The target is DNA-directed RNA polymerase RBP11-like dimerisation domain-containing protein.

Target sequence: MTMNNDELREEFPRLKRVNEYQVSIGNEDHTLMNILRYSINKKCEDVEYCGYTIPHPSEQISLFNVQFRESYKQNSENVYAALIEGLEGVEMIGKRLLEEIENFNK

Starting nanobody, numbered sequentially along the chain: QVQLQESGGGLVQAGGSLRLSCAASGTDSIIVYMGWYRQAPGKERELVAGIRYFGTIDYADSVKSRFTISRDNAKNTVYLQMNSLKPEDTAVYYCAARLLYELNTLYWGQGTQVTVSS

A model of the two together, with the target as the first chain:
């Protein structure tokens, strides 16, 4: 059975605030967490530590941490801003690879 | 409501320089993205340069190495330093911004004219 795009959207993970440095992301594992961690660490110089854990692998919930160098920046809104910038970085990787595939047809 | 005010446009000779500024007001939210776009007569609006809250930058190929974008997060202001200007850089330049909690909305300024004469 092949899932369509609407079925994939209905299974999209839930993002929840946990505290001033941490969010939880449902239905995601090492695959998204590693590339998101990579993107944030590469793009966001204000971030001192970015990492994740999967406390109960059977529950498919990942806890993702963003810790800033300056304590006054350590709040949920800055974590969200770092997540957005990191996710847009992942999207950019994909867009650039798509462009390179297109260039093979030149 | 978020308001974007551009300044710094004008008429300049080819090879010259201009510096554009855009100040955002009317919000206490983090502005996760600020960018410059331009539109020449008869052409579609195109990205010139964008900068994100933590400093990730993207440039259009046509302006890379000649233009420099920067931002001051404390002032909610983005700058575009334009060097080595060419007649093909002539356009209305628009400031754009995206807010933390309104990711599907891109706010626009009124635009500032840049004219580069030979």
């Amino acid at each position: 059975m092949t899932m369509n795009n609407d079925e994939l959207r209905e299974e999209f993970p839930r993002l929840k605030r946990v505290n001033e440095y941490q969010v939880s992301i449902g239905n995601e594992d090492h695959t998204l967490m590693n590339i998101l961690r990579y993107s944030i660490n590469k793009k966001c110089e204000d971030v001192e530590y970015c990492g994740y854990t999967i406390p109960h692998p059977s529950e498919q919930i990942s806890l993702f941490n963003v810790q800033f160098r300056e304590s006054y920046k350590q709040n949920s809104e800055n974590v969200y801003a770092a997540l957005i910038e990191g996710l847009e970085g992942v999207e950019m990787i994909g867009k650039r690879l798509l462009e390179e595939i297109e260039n093979f047809n030149k | 409501q978020v308001q974007l005010q551009e300044s710094g446009g004008g008429l300049v000779q080819a090879g010259g320089s201009l510096r554009l500024s855009c100040a955002a007001s009317g919000t206490d939210s983090i502005i996760v993205y600020m960018g410059w776009y331009r539109q020449a007569p008869g052409k579609e609006r195109e990205l010139v340069a964008g900068i994100r809250y933590f400093g990730t930058i993207d440039y259009a190929d046509s302006v890379k190495s000649r233009f420099t974008i920067s931002r001051d997060n404390a002032k909610n202001t983005v700058y575009l330093q334009m060097n080595s200007l060419k007649p093909e850089d002539t356009a209305v330049y628009y400031c754009a911004a995206r807010l933390l909690y309104e990711l599907n909305t891109l706010y626009w300024g009124q635009g500032t004219q840049v004219t580069v004469s030979s």

All structures and binding outcomes here were predicted computationally, not measured.

The first step combined I30T and F54L, and predicted binding was much weaker than for the starting design, which remained the parent (the best design so far). In CDR1, Ile30 had rested against the target's Glu77, Asn78 and Ala81, whereas threonine only hydrogen-bonded to Glu77. In CDR2, Phe54 had sat among the target's Cys44, Asp46, Phe68, Ala81, Ala82 and Glu85. Leucine lost the packing with Asp46, Ala81 and Glu85, though it reached Tyr72 and the Glu45 backbone. Reduced nonpolar coverage at either site could explain the drop.

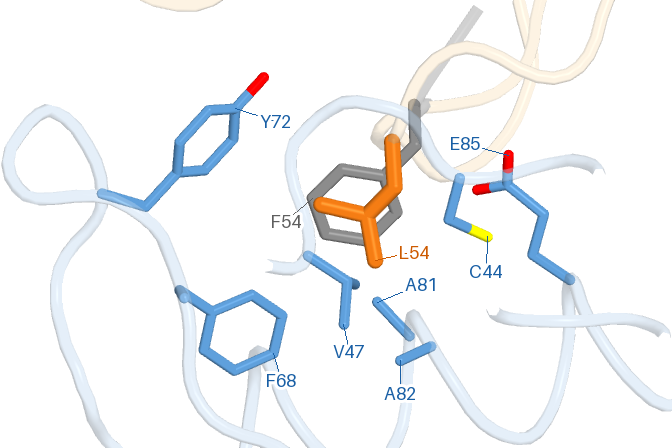
F54L near target Cys44, Phe68, Ala82 and Glu85, with the old side chain gray, the new one orange and target residues blue. Dashes in these pictures mark polar contacts in a single prediction; the description keeps to bonds found in a majority of the models.

G55K with L100K left predicted affinity about level, and the parent was kept. Lys55 formed a salt bridge with the target's Asp46. In CDR3, Lys100 lay against the target's Tyr80 and Ala81 and hydrogen-bonded to the Glu77 backbone. However, the binder's Val32 and Tyr101 lost their packing, so gains and losses may have cancelled.

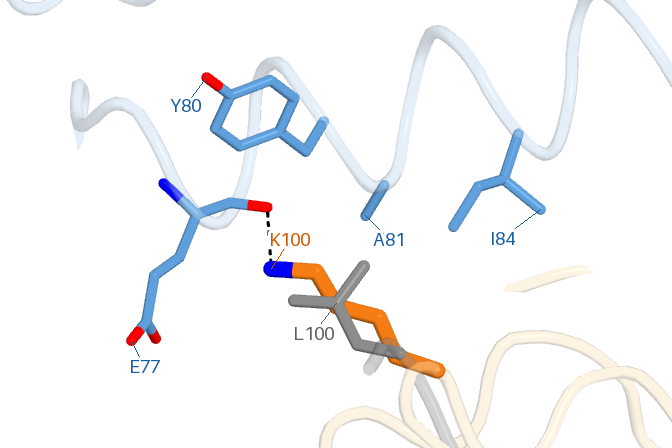
L100K beside target Glu77, Tyr80, Ala81 and Ile84.

With I30L and Y53D, the modelled interface deteriorated sharply, and the binder could not be placed reliably. Tyr53 had only grazed the target's Asn78, Ala81 and Glu85. Aspartate may have been repelled by that acidic neighbourhood, or leucine may have fitted Ile30's site poorly.

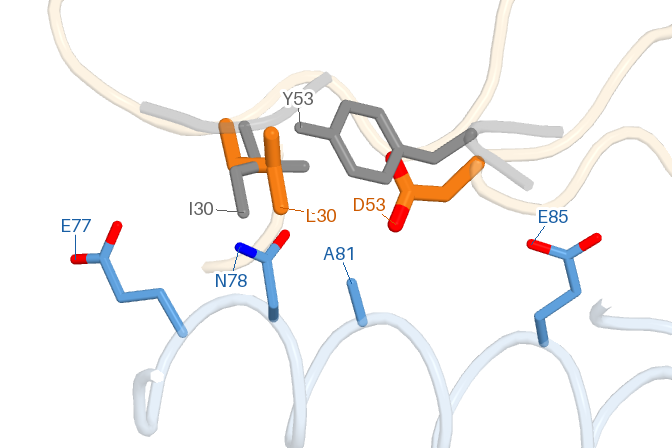
I30L and Y53D laid onto the parent's pose, near target Glu77, Asn78, Ala81 and Glu85.

V32T plus Y101L scored far below the parent. Val32 had packed against the target's Ala81, which the more polar threonine hardly reached. Tyr101 had covered the target's Glu77 and Tyr80 and hydrogen-bonded to Glu77. Leucine, with neither ring nor hydroxyl, made no lasting contact, so both changes gave something up.

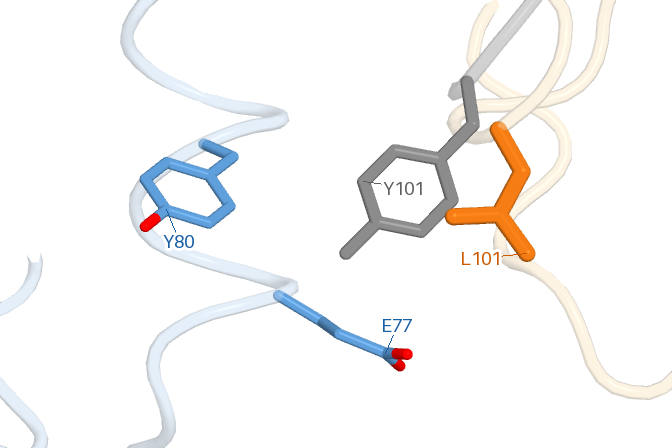
Y101L with target Glu77 and Tyr80.

I30R together with Y53S was predicted to impair binding severely. Arg30 hydrogen-bonded to the target's Tyr72 and Asn78 but abandoned isoleucine's packing, while Ser53 made a backbone hydrogen bond to the target's Glu85. The new polar contacts apparently could not replace the lost nonpolar surface.

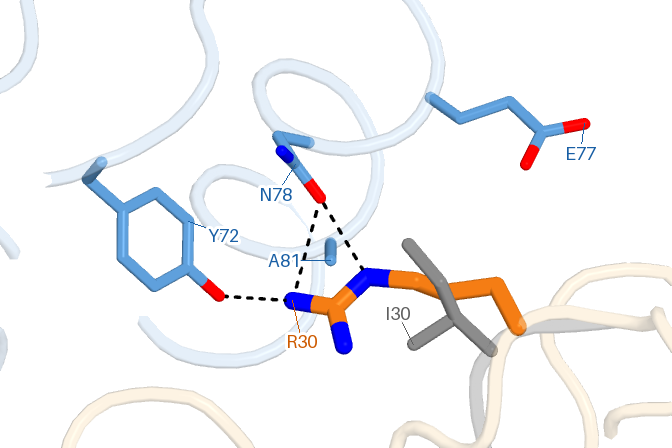
I30R among target Tyr72, Glu77, Asn78 and Ala81.

Predicted affinity was far lower after T56H and L103G, with no dependable binding pose. Thr56 in CDR2 had touched the target's Lys43 and held Glu85 through backbone and side-chain hydrogen bonds, a geometry histidine may not reproduce. Glycine also removed the CDR3 side chain that had met the target's Ile84.

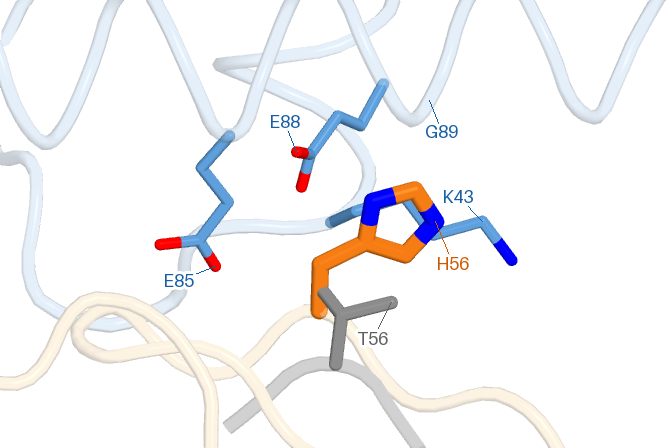
T56H near target Lys43, Glu85 and Glu88.

Pairing F54K with L100N made predicted binding much weaker, and the pose was again uncertain. Lysine put a charge where the Phe54 ring had filled a largely nonpolar pocket. Asparagine replaced the leucine lying on the target's Glu77 and Tyr80, plausibly a second loss of hydrophobic contact.

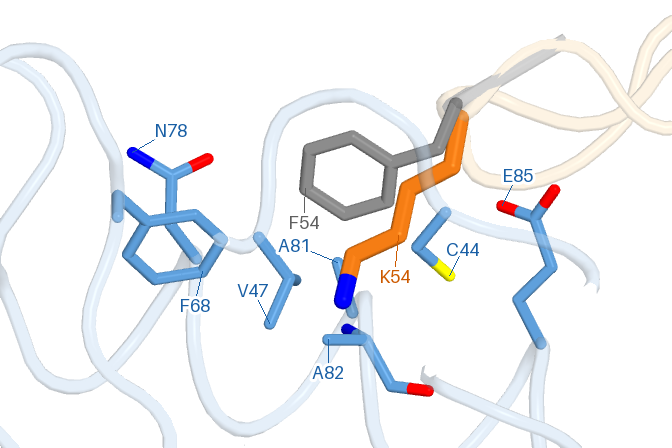
F54K laid onto the parent's pose, among target Cys44, Phe68, Ala82 and Glu85.

R52E and G55P scored far below the parent and gave no trustworthy pose. Arg52 in CDR2 had leaned on the target's Glu85 and formed a salt bridge with Glu88, so glutamate would face like charges. Proline in place of flexible Gly55 may also have distorted the loop.

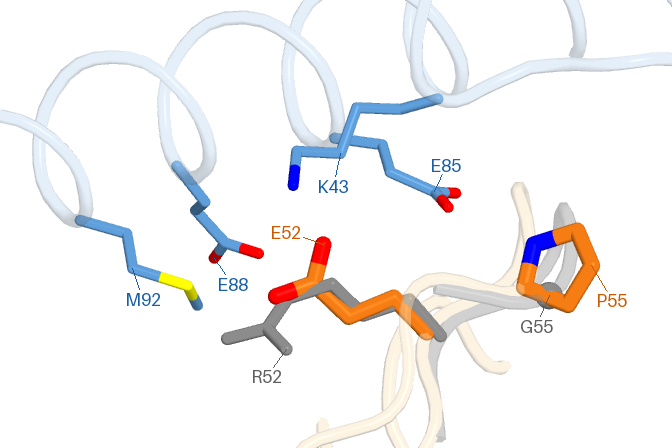
R52E and G55P laid onto the parent's pose, near target Lys43, Glu85 and Glu88.

The modelled interface also deteriorated badly with V32W and F54L, leaving the binder's placement in doubt. Tryptophan may have been too large for valine's spot against the target's Ala81, while leucine again removed the ring from the Phe68 pocket.

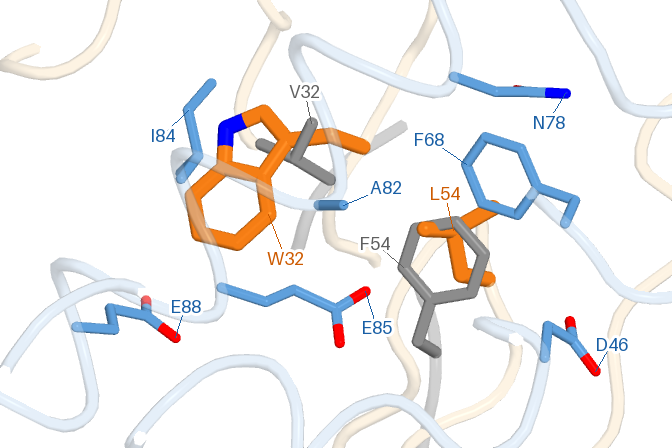
V32W and F54L with target Asp46, Phe68, Ala82, Ile84 and Glu85.

R52K with G55S was predicted to improve binding, and this design became the parent. Lys52 kept arginine's packing on the target's Glu85 and Glu88 and the salt bridge to Glu88. Ser55, like glycine, only brushed Glu85. The contacts were essentially unchanged, so they did not explain the gain or show which change produced it.

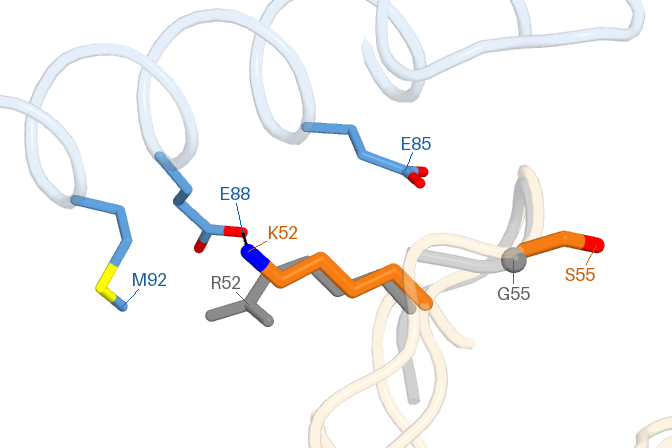
R52K and G55S near target Glu85, Glu88 and Met92.

I30F and S55V scored far below this new parent. Phe30 reached the same target residues as isoleucine, but Val55 lay near the target's Tyr72 instead of Glu85. The binder's Thr56 lost its packing and backbone hydrogen bond to Glu85, suggesting that one or both larger side chains had shifted CDR2.

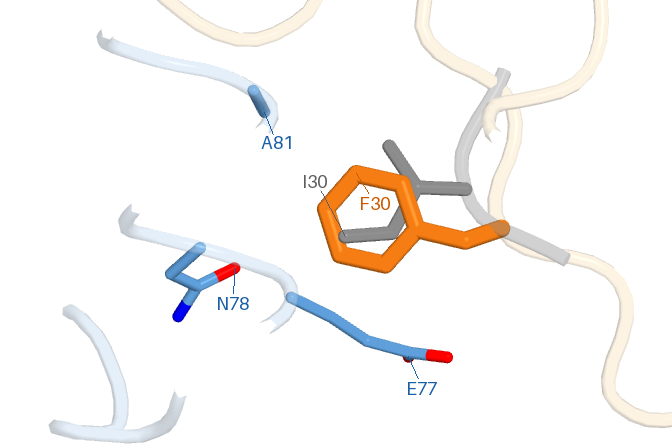
I30F against target Glu77, Asn78 and Ala81.

S29K and L100I gave higher predicted affinity, and both were carried forward. Ile100 retained leucine's contacts with the target's Glu77 and Tyr80 and added Ala81 and Ile84. In CDR1, Ser29 had made no stable contact, while Lys29 came just within reach of Glu77. The binder's Ile30 gained a backbone hydrogen bond to Glu77, although Thr56 lost its packing on Glu85. Broader hydrophobic coverage and a favorable nearby charge could both have helped.

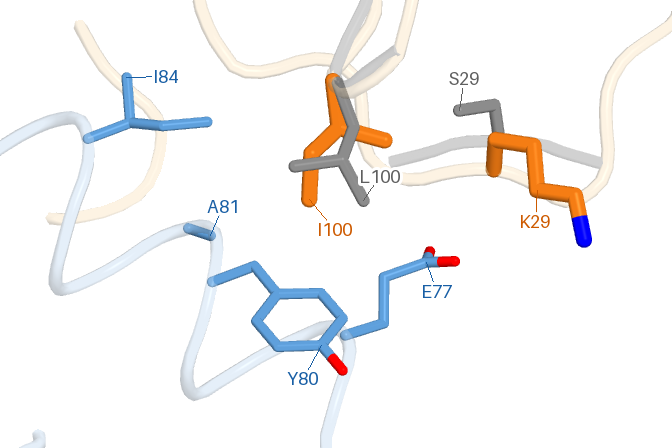
L100I and S29K near target Glu77, Tyr80, Ala81 and Ile84.

Reversing one change with K29S while adding K52G made predicted binding far weaker. Glycine gave up the salt bridge to the target's Glu88 and barely met Glu85, and Ser29 was out of contact again. The binder's Ile30 lost its bond to Glu77, and Tyr53 lost the parent's hydrogen bond to Asn78 and packing on Ala81. Since earlier parents had tolerated Ser29, the missing salt bridge seemed the likelier main cause.

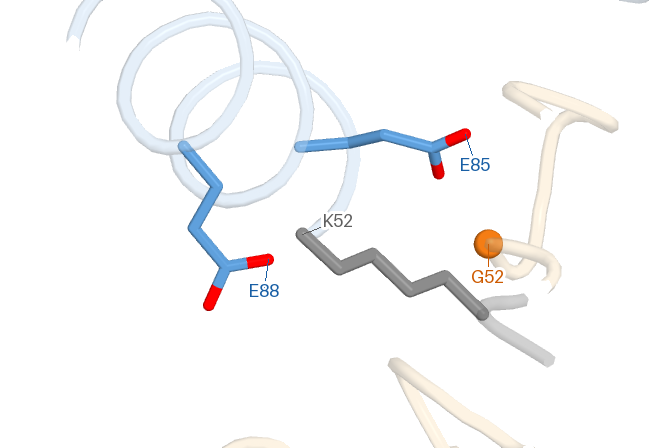
K52G with target Glu85 and Glu88.

K52H plus Y53K was predicted to impair binding greatly. His52 still lay on the target's Glu85, but being mostly uncharged, it offered Glu88 a hydrogen bond instead of a salt bridge. Lys53 only skimmed the surface where tyrosine had engaged the target's Asn78 and Ala81. Keeping a positive charge in the loop was apparently not enough.

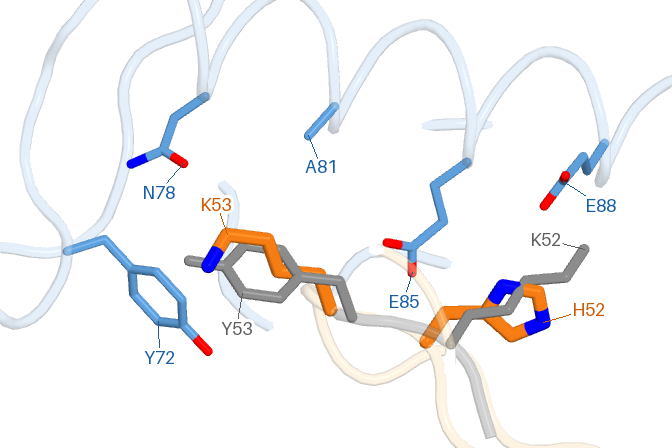
Y53K and K52H near target Asn78, Ala81, Glu85 and Glu88.

With D28N and L103S, predicted affinity was lower, though the fall was less steep. Asp28 in CDR1 had scarcely touched the target's Glu77, and asparagine made no persistent contact. Ser103 lost leucine's hold on the target's Ile84, and the binder's Ile100 came away from Glu77 and Tyr80. Leu103 may therefore have helped seat CDR3.

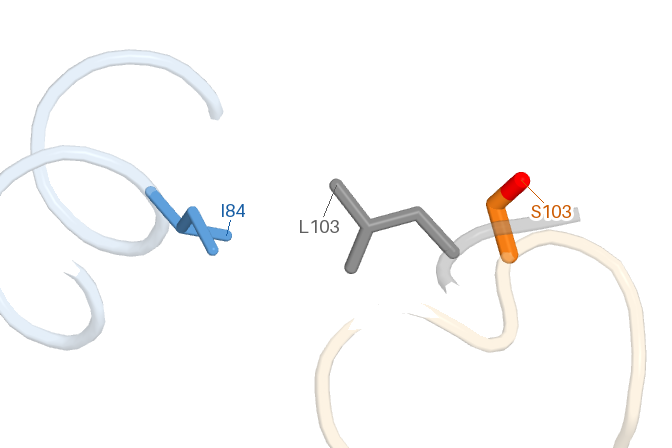
L103S with target Ile84.

F54K and I100Y scored far below the parent, with no reliable pose. Lysine once more replaced the ring in the target's Phe68 pocket, and tyrosine may have been too bulky for isoleucine's place between the target's Tyr80, Ala81 and Ile84.

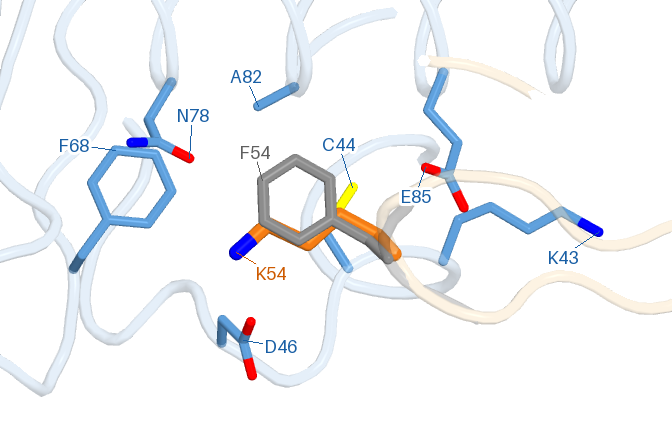
F54K laid onto the parent's pose, among target Cys44, Asp46, Phe68 and Ala82.

After I30A and K52N, the modelled interface deteriorated heavily and the binding mode was unresolved. Alanine would cover little of the target's Glu77, Asn78 and Ala81, and neutral asparagine could not form Lys52's salt bridge with Glu88.

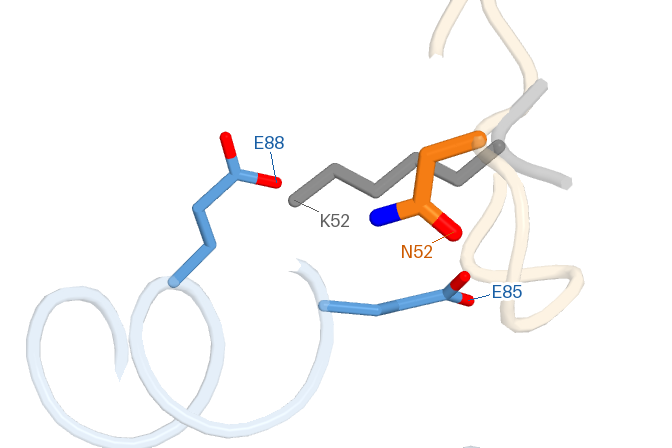
K52N laid onto the parent's pose, beside target Glu85 and Glu88.

The best design overall thus carried S29K, R52K, G55S and L100I. It scored above the starting nanobody, and its interface was predicted with confidence.

Final sequence: QVQLQESGGGLVQAGGSLRLSCAASGTDKIIVYMGWYRQAPGKERELVAGIKYFSTIDYADSVKSRFTISRDNAKNTVYLQMNSLKPEDTAVYYCAARLIYELNTLYWGQGTQVTVSS

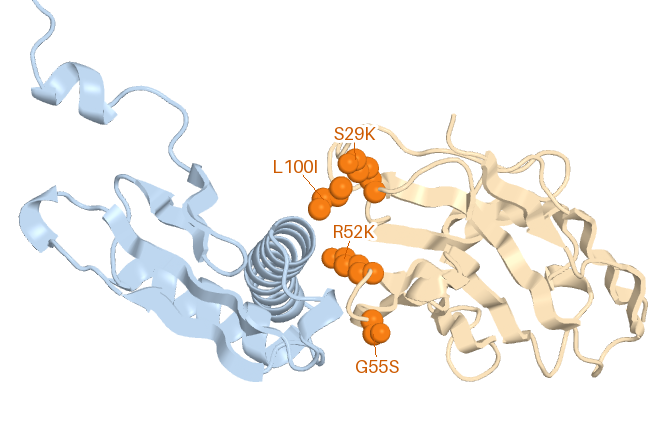
The final complex, with the target pale blue, the binder pale orange and side chains that differ from the start as orange spheres.

The predictions favor a binder that covers the target helix from Glu77 to Glu88 with well-fitted nonpolar side chains and gives its glutamates polar partners. Changes always came in pairs, so preferences at single positions are inferences.

In CDR2, they favor phenylalanine at 54 for the pocket around the target's Cys44, Phe68 and Ala82, and a long, positive side chain at 52 for Glu88, with lysine in the best design. Tyr53 and Thr56 supplied hydrogen bonds to the target's Asn78 and Glu85. Glycine, serine and lysine were tolerated at 55, while proline and valine appeared only in much poorer designs.

In CDR1, isoleucine at 30 suited the target's Glu77, Asn78 and Ala81, and no design replacing it or Val32 kept up, even with another hydrophobic residue. Lysine at 29 may help near Glu77. In CDR3, the predictions favor Ile100 across the target's Tyr80, Ala81 and Ile84, although lysine was tolerated there. They also favor Tyr101 on Glu77 and Tyr80, and Leu103 on Ile84.

They disfavor losing the charge at binder position 52, placing acidic residues near the target's Glu85 and Glu88, removing the ring at 54, and trading the packing at 30 or 103 for small or polar side chains.